Client: The target is a gammaproteobacterial protein containing a co-chaperone DjlA N-terminal domain.

Its sequence is: MWLTSLSPPQRRTLLGLAHNIVVSDGLLDPNEEAMLLSFKREMGLEPDTETDYVELDGVEHVFDTPRSRRVVLVNLIRLSYADGALEIEEECLLRELADVFEVPNAEFALLDNWVKRLLALEREAEAFL

The starting nanobody is: EVQLVESGGGLVQPGGSLTLSCAASGFTVSSYNMAWYRQAPGKKRELVAGIFKGGSTAYMDSVKGRFTISRDNAKNSVYLQMNSLRAEDTAVYYCATGDLWKPEEDNVWGQGTLVTVSS

Modelled complex:
């Protein structure tokens, strides 16, 4: 969501961060793979675009605006829920990233709660599809 | 020298409580993310709880509401309060610090403290 607001270097770095999150608990699950493909499509990247692990050192300089940092966090939180639950490994990675972005704990909770509500609405819709 | 020393493990009955302590030397605990891991016999080591520089915490689902991680900067120590203990909580518990975006082998690890939950 809102990934078109990111610059080309920011898009590539986001893909690396996303890859690190989905492999943090082992095998890539089909729902995570589908969401990664949707991120690539929104960002204008080829489906077979590959990335390595991205370290956090210097990532705050790539995402140098408050808006870009929150766009990244919202989408990575969405990705972490792709298999239905946020595991501690993913939560810890996201919280460390939020610290690097200087996002306060209360604001992270707002972003997380917003994603949970979005997913709840999507689940509700599935009950009548 | 950077060191982490765990203590407070022991034998406890189901439903009981223990407090684990992790004393750090060679660095300031408030400047790093700190975590508790555990390893039961024949199982992979698993992340139990984390406490972050900003004071936020995270827990594995099976311990939420029962375990509390905390930090005492004056004592340069991290704690794990363990309540309502169950047999499945039996493990060696490790304190660790490191960059969670890097491999676990890059962490600084303590030696571990054994917790046994048995009637």
């Amino acid at each position: 969501m809102w990934l078109t607001s990111l610059s080309p270097p920011q898009r590539r770095t986001l893909l690396g961060l996303a890859h690190n999150i989905v492999v943090s608990d082992g095998l890539l699950d089909p729902n995570e793979e589908a969401m990664l493909l949707s991120f690539k499509r929104e960002m204008g990247l080829e489906p077979d675009t590959e990335t390595d692990y991205v370290e956090l050192d210097g990532v705050e300089h790539v995402f140098d605006t408050p808006r870009s940092r929150r766009v990244v966090l919202v989408n990575l939180i969405r990705l972490s829920y792709a298999d239905g639950a946020l595991e501690i490994e993913e939560e810890c990675l996201l919280r460390e990233l939020a610290d690097v972005f200087e996002v306060p704990n209360a604001e992270f909770a707002l972003l997380d709660n917003w994603v949970k509500r979005l997913l709840a609405l999507e689940r509700e819709a599935e009950a009548f599809l | 020298e950077v060191q982490l020393v765990e203590s407070g493990g022991g034998l406890v009955q189901p439903g009981g409580s223990l407090t684990l302590s992790c004393a750090a030397s060679g660095f300031t605990v408030s400047s790093y993310n700190m975590a508790w891991y555990r390893q039961a016999p024949g199982k992979k080591r698993e992340l139990v709880a984390g406490i972050f520089k900003g004071g936020s915490t995270a827990y594995m689902d099976s311990v939420k509401g029962r375990f509390t991680i905390s930090r005492d900067n004056a004592k340069n120590s991290v704690y794990l309060q363990m309540n309502s203990l169950r047999a499945e909580d039996t493990a060696v518990y490790y304190c660790a610090t490191g960059d969670l975006w890097k491999p676990e082998e890059d962490n600084v690890w303590g030696q571990g403290t054994l917790v046994t939950v048995s009637s």

Where is the site?

Consultant: Mainly on helices, around target Cys92, Leu93, Arg95 and Glu96. All structures and outcomes here are predicted, not measured. Numbering runs sequentially along each chain, not by an antibody scheme.

Client: In the binder's CDR3, Leu100 touches target Cys92 and Glu96, while Lys102 grazes target Glu55. What about p.Leu100Ile with p.Lys102Ser?

Consultant: This mutant is a far poorer predicted binder than the start, our reference. No reliable pose emerges to explain why.

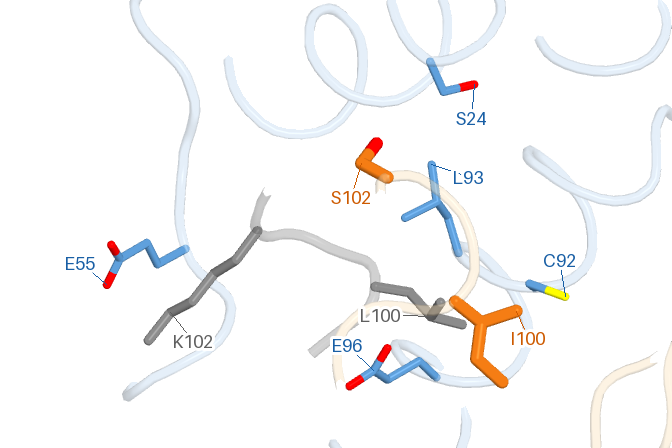
Mutations p.Leu100Ile and p.Lys102Ser overlaid on the reference pose near target Glu55, Cys92 and Glu96, with old side chains gray, new ones orange and target residues blue. In every panel, a dashed line is a polar contact in that particular model; the text counts only contacts that most of the models share.

Client: And p.Leu100His with p.Gly55Phe, where the CDR2 glycine skims target Asn105?

Consultant: The pair is predicted to improve binding and becomes the reference. Binder His100 keeps the backbone hydrogen bond to target Glu96 and adds packing and another hydrogen bond there, plausibly because histidine can donate to a carboxylate.

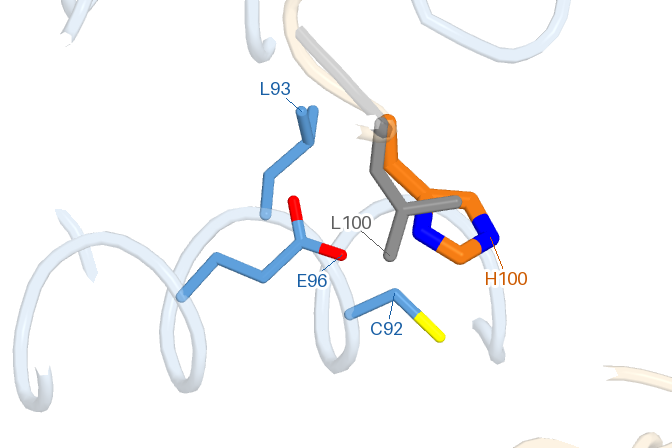
Mutation p.Leu100His beside target Cys92, Leu93 and Glu96.

Client: What if p.His100Leu alone reverts that partner of target Glu96?

Consultant: That is computed to be unfavorable. The added contacts disappear, suggesting that histidine contributes in this setting.

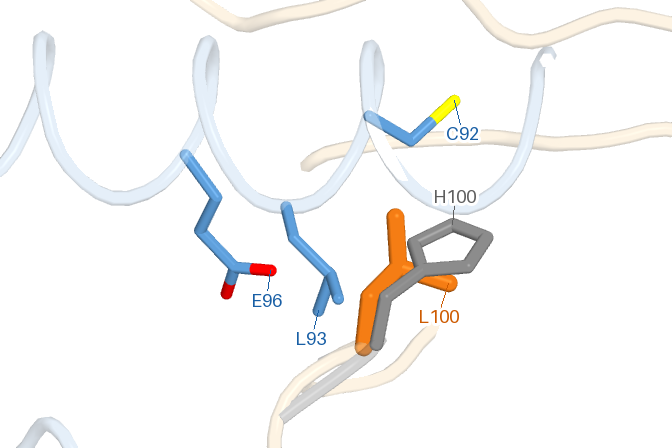
Mutation p.His100Leu beside target Cys92, Leu93 and Glu96.

Client: Binder Gly54 now only brushes target Asn105. What does p.Gly54Asp do?

Consultant: It is predicted to boost binding and joins the reference. The aspartate makes little contact, but binder Ser56 and Thr57 gain hydrogen bonds to target Arg95, so the benefit may be indirect.

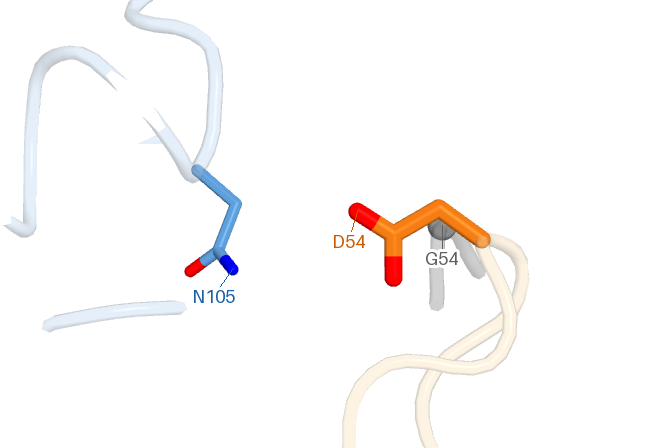
Mutation p.Gly54Asp near target Asn105.

Client: How about reverting with p.Asp54Gly, plus p.Gly98Leu and p.Asp99Asn at CDR3 positions near target Glu96?

Consultant: Together they are predicted to impair binding greatly. Binder Leu98 meets target Cys92, which binder His100 leaves, and binder Thr57 loses its bond to target Arg95. Both loops may be disturbed.

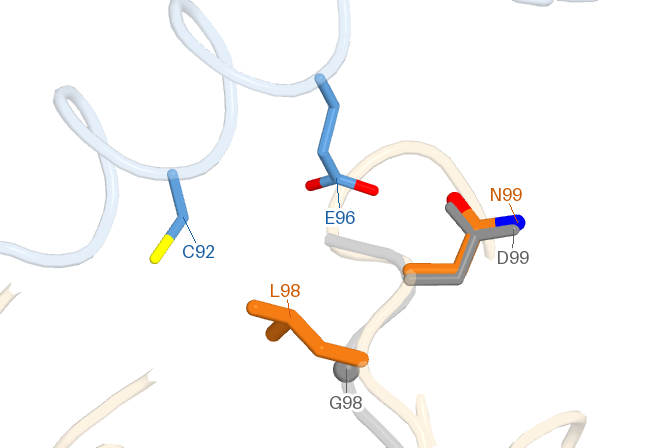
Mutations p.Gly98Leu and p.Asp99Asn near target Cys92 and Glu96.

Client: And p.Gly98Leu alone, replacing a glycine that hardly reaches target Glu96?

Consultant: It gives a poorer predicted binder. The leucine makes scant contact, and binder His100 loses packing and a hydrogen bond with target Glu96, perhaps through crowding.

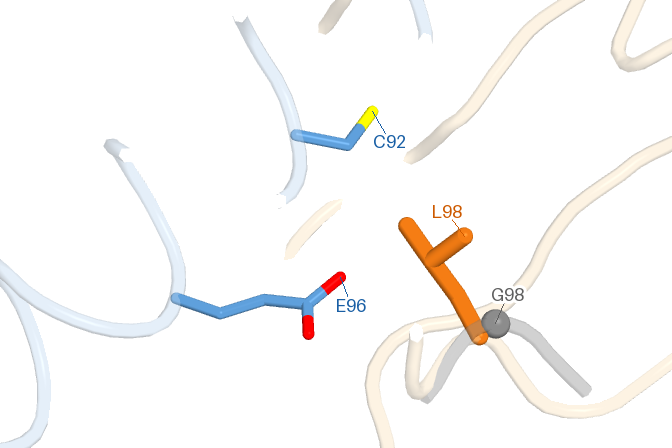
Mutation p.Gly98Leu near target Cys92 and Glu96.

Client: Binder His100 contacts target Cys92, Leu93 and Glu96, while binder Glu104 has no steady partner. What of p.His100Leu with p.Glu104Leu?

Consultant: Predicted binding is about unchanged, so the reference stays. Binder Leu100 rests against target Glu89 and Leu93, possibly offsetting the lost hydrogen bond. Binder Leu104 finds no lasting contact.

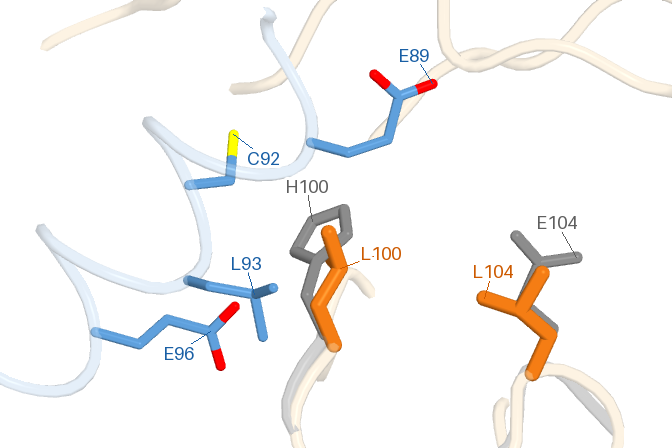
Mutations p.His100Leu and p.Glu104Leu with target Glu89, Leu93 and Glu96.

Client: Suppose p.His100Leu comes with p.Asp99Gly, near target Glu96, and p.Lys102Arg, where lysine grazes target Tyr53?

Consultant: That is computed to be roughly neutral and isn't kept. Arginine also just grazes the target, and removing a repulsive charge may balance losing histidine.

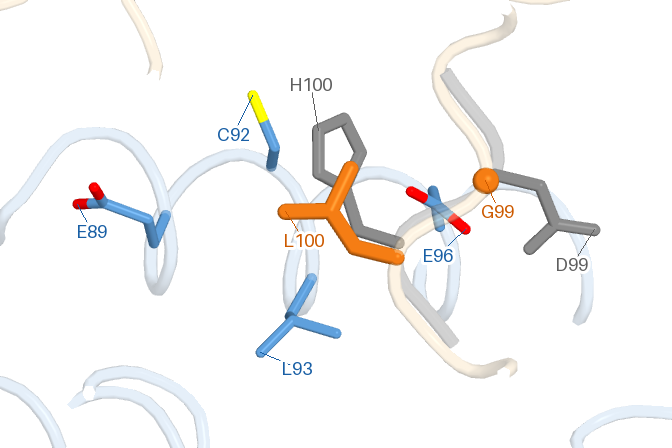
Mutations p.His100Leu and p.Asp99Gly near target Glu89, Cys92 and Glu96.

Client: Binder Phe52 lies against target Cys92 and Arg95, and binder Trp101 nestles among target Leu17, Asn20, Ile21, Leu56, Leu93, Glu96 and Leu97. What about p.Phe52Asp, p.Gly98Asn and p.Trp101Leu?

Consultant: They are predicted to diminish binding sharply, leaving no dependable pose. Losing both aromatic side chains is a plausible cause, though no mutation is isolated.

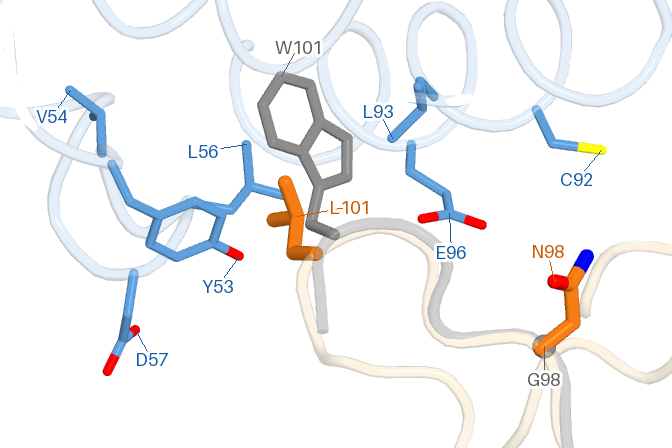
Mutations p.Trp101Leu and p.Gly98Asn overlaid on the reference pose near target Leu56, Leu93 and Glu96.

Client: Binder Thr57 bonds to target Arg95 through the backbone. How does p.Thr57Gln fare with p.Gly98Lys and p.Trp101Tyr?

Consultant: The mutant is a poorer predicted binder. That bond survives, but tyrosine misses target Leu17, Asn20, Ile21 and Leu97, probably because its smaller ring cannot fill this largely hydrophobic pocket.

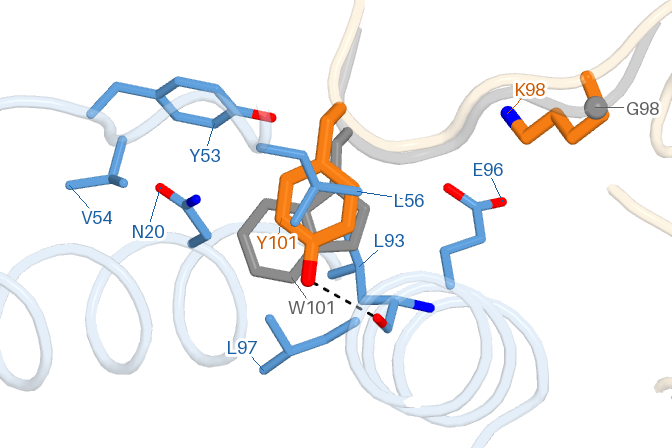
Mutations p.Trp101Tyr and p.Gly98Lys near target Asn20, Leu56, Leu93 and Leu97.

Client: Binder Asp54, Tyr59 and Gly98 lightly touch target Asn105, Ile88 and Glu96, respectively. What about p.Asp54Thr, p.Tyr59Trp and p.Gly98Tyr?

Consultant: The set is computed to be highly unfavorable. Added bulk may be responsible, but there is no trustworthy pose to show it.

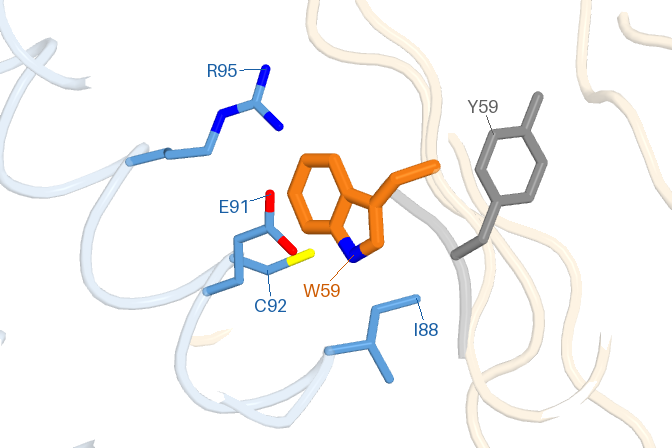
Mutation p.Tyr59Trp overlaid on the reference pose near target Ile88, Glu91 and Arg95.

Client: Binder Asp99 sits near the like-charged target Glu96, while binder Ser31 and Glu105 lack stable contacts. And p.Ser31Asp, p.Asp99Asn and p.Glu105Ser?

Consultant: Predicted binding hardly moves, and the reference stands. Asparagine removes the charge repulsion, which may therefore cost little.

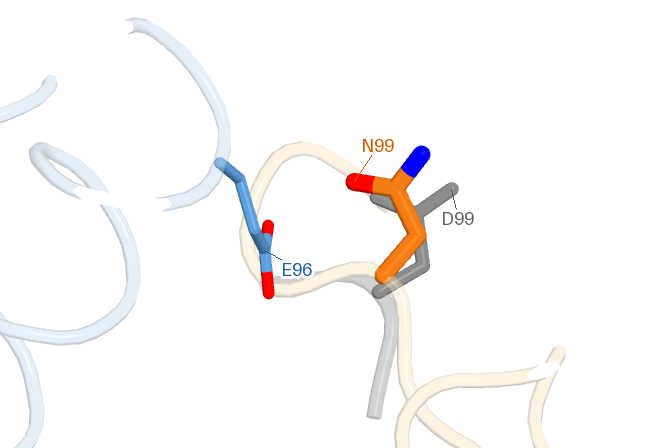
Mutation p.Asp99Asn near target Glu96.

Client: Binder Gly50 skims target Ile88. What if p.Gly50Trp accompanies p.Thr57Lys and, in the pocket, p.Trp101Ile?

Consultant: This is a much poorer predicted binder. Binder Trp50 reaches target Cys92, but isoleucine touches only target Tyr53, Leu56 and Leu93, and binder His100 loses its hydrogen bonds to target Glu96. An underfilled pocket likely contributes.

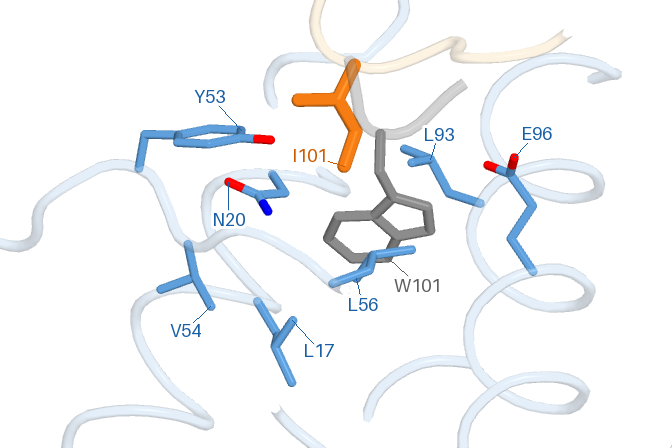
Mutation p.Trp101Ile among target Leu17, Tyr53, Leu56 and Leu93.

Client: What about combining p.Gly98Leu and p.His100Leu, both beside target Glu96, with p.Glu104Leu, at a position without steady contact?

Consultant: The combination is computed to be favorable and becomes the reference. Binder Leu98 covers target Cys92, while binder Leu100 lies against target Glu89 and Leu93. The other two mutations were neutral together, so p.Gly98Leu appears to help in their company despite hurting alone. Perhaps neighboring leucines share this surface better than leucine and histidine.

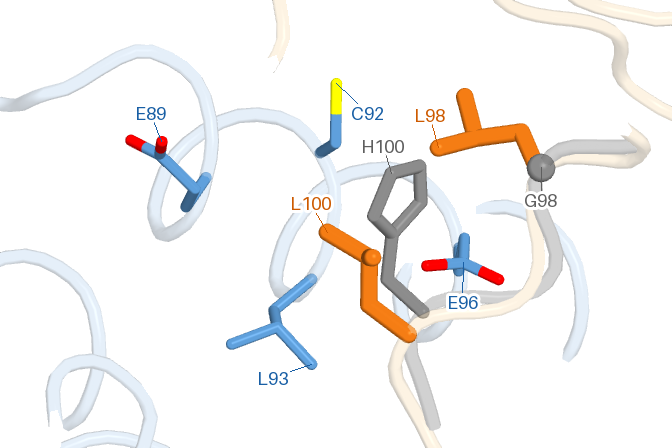
Mutations p.His100Leu and p.Gly98Leu near target Glu89, Cys92 and Leu93.

Client: Binder Asp99 still neighbors target Glu96. What does p.Asp99Asn do by itself?

Consultant: It leaves predicted binding much the same and isn't adopted. Asparagine makes only faint contact, and the repulsion again seems minor.

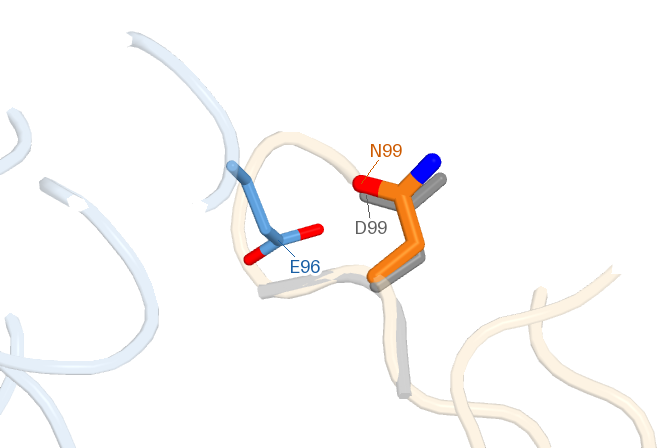
Mutation p.Asp99Asn beside target Glu96.

Client: Binder Ser56 hydrogen-bonds to target Arg95 and touches target Asn105. How about p.Ser56Leu with p.Asp99Ile?

Consultant: They are predicted to impair binding. Leucine leans on target Arg95 but has no hydroxyl to bond with it. Binder Thr57 loses its bond too, and binder Lys53 loses its salt bridge to the target's own Asp99. Disrupting this polar network is the likely cost.

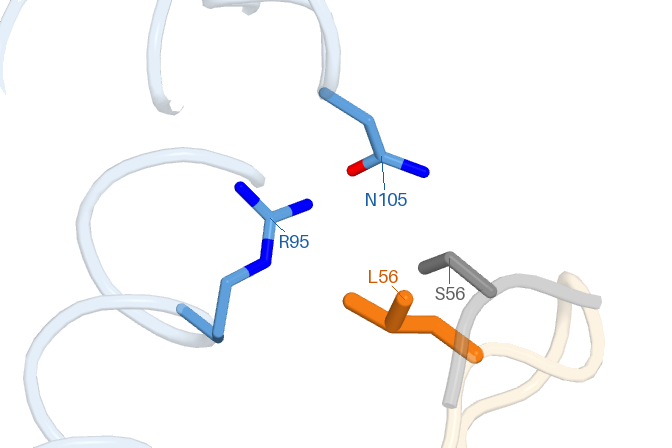
Mutation p.Ser56Leu near target Arg95 and Asn105.

Client: And p.Asp99Ser, replacing the acid next to target Glu96?

Consultant: It is computed to be about neutral, so the reference holds. Serine scarcely touches the target and apparently adds nothing.

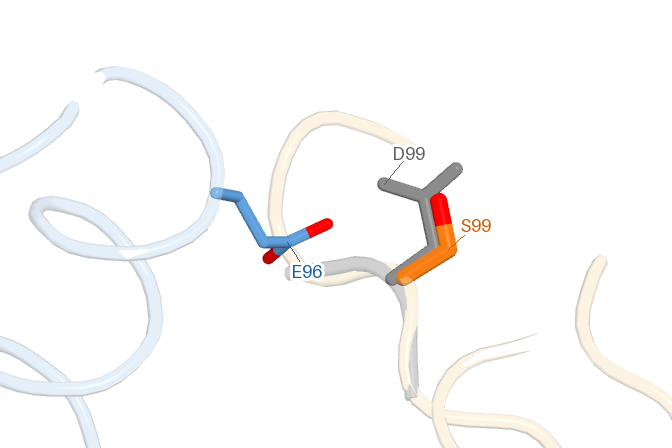
Mutation p.Asp99Ser near target Glu96.

Client: What about p.Phe52Glu, replacing the ring against target Cys92 and Arg95?

Consultant: It is predicted to diminish binding severely, with no credible pose. A carboxylate probably cannot replace the ring's broad nonpolar contact, even beside an arginine.

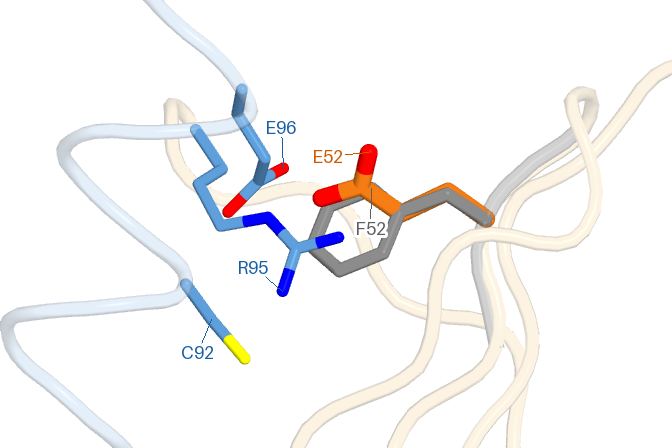
Mutation p.Phe52Glu overlaid on the reference pose near target Cys92, Arg95 and Glu96.

Client: Which design is best overall?

Consultant: The one carrying p.Gly54Asp, p.Gly55Phe, p.Gly98Leu and p.Glu104Leu, with its original Leu100 restored. It is a far better predicted binder than the start, with a confidently modelled interface.

Its sequence is: EVQLVESGGGLVQPGGSLTLSCAASGFTVSSYNMAWYRQAPGKKRELVAGIFKDFSTAYMDSVKGRFTISRDNAKNSVYLQMNSLRAEDTAVYYCATLDLWKPLEDNVWGQGTLVTVSS

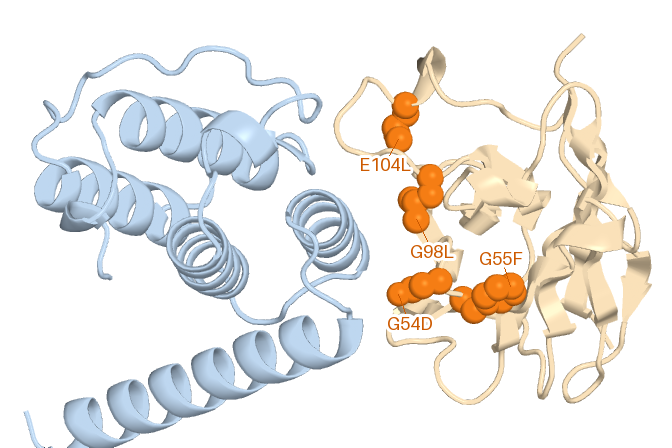
The final complex, with the target pale blue, the binder pale orange and side chains differing from the start as orange spheres.

Client: So what does this target want from a binder?

Consultant: The predictions favor two aromatic anchors: binder Trp101 in the hydrophobic pocket and binder Phe52 against target Cys92 and Arg95. They favor binder Leu98 and Leu100 together along that helix, accompanied by Leu104, whose role the contacts don't explain. Framework Leu47 adds packing against target Ile88 and Glu89.

In CDR2 they favor Asp54 and a polar network, with binder Ser56 and Thr57 bonding to target Arg95 and binder Lys53 pairing with target Asp99. Binder position 99 tolerates asparagine or serine without gain. On the binder, the predictions argue against an acid at 52, bulk at 98 beside His100 and, judging from combined mutations, a smaller residue at 101 or losing the hydroxyl at 56.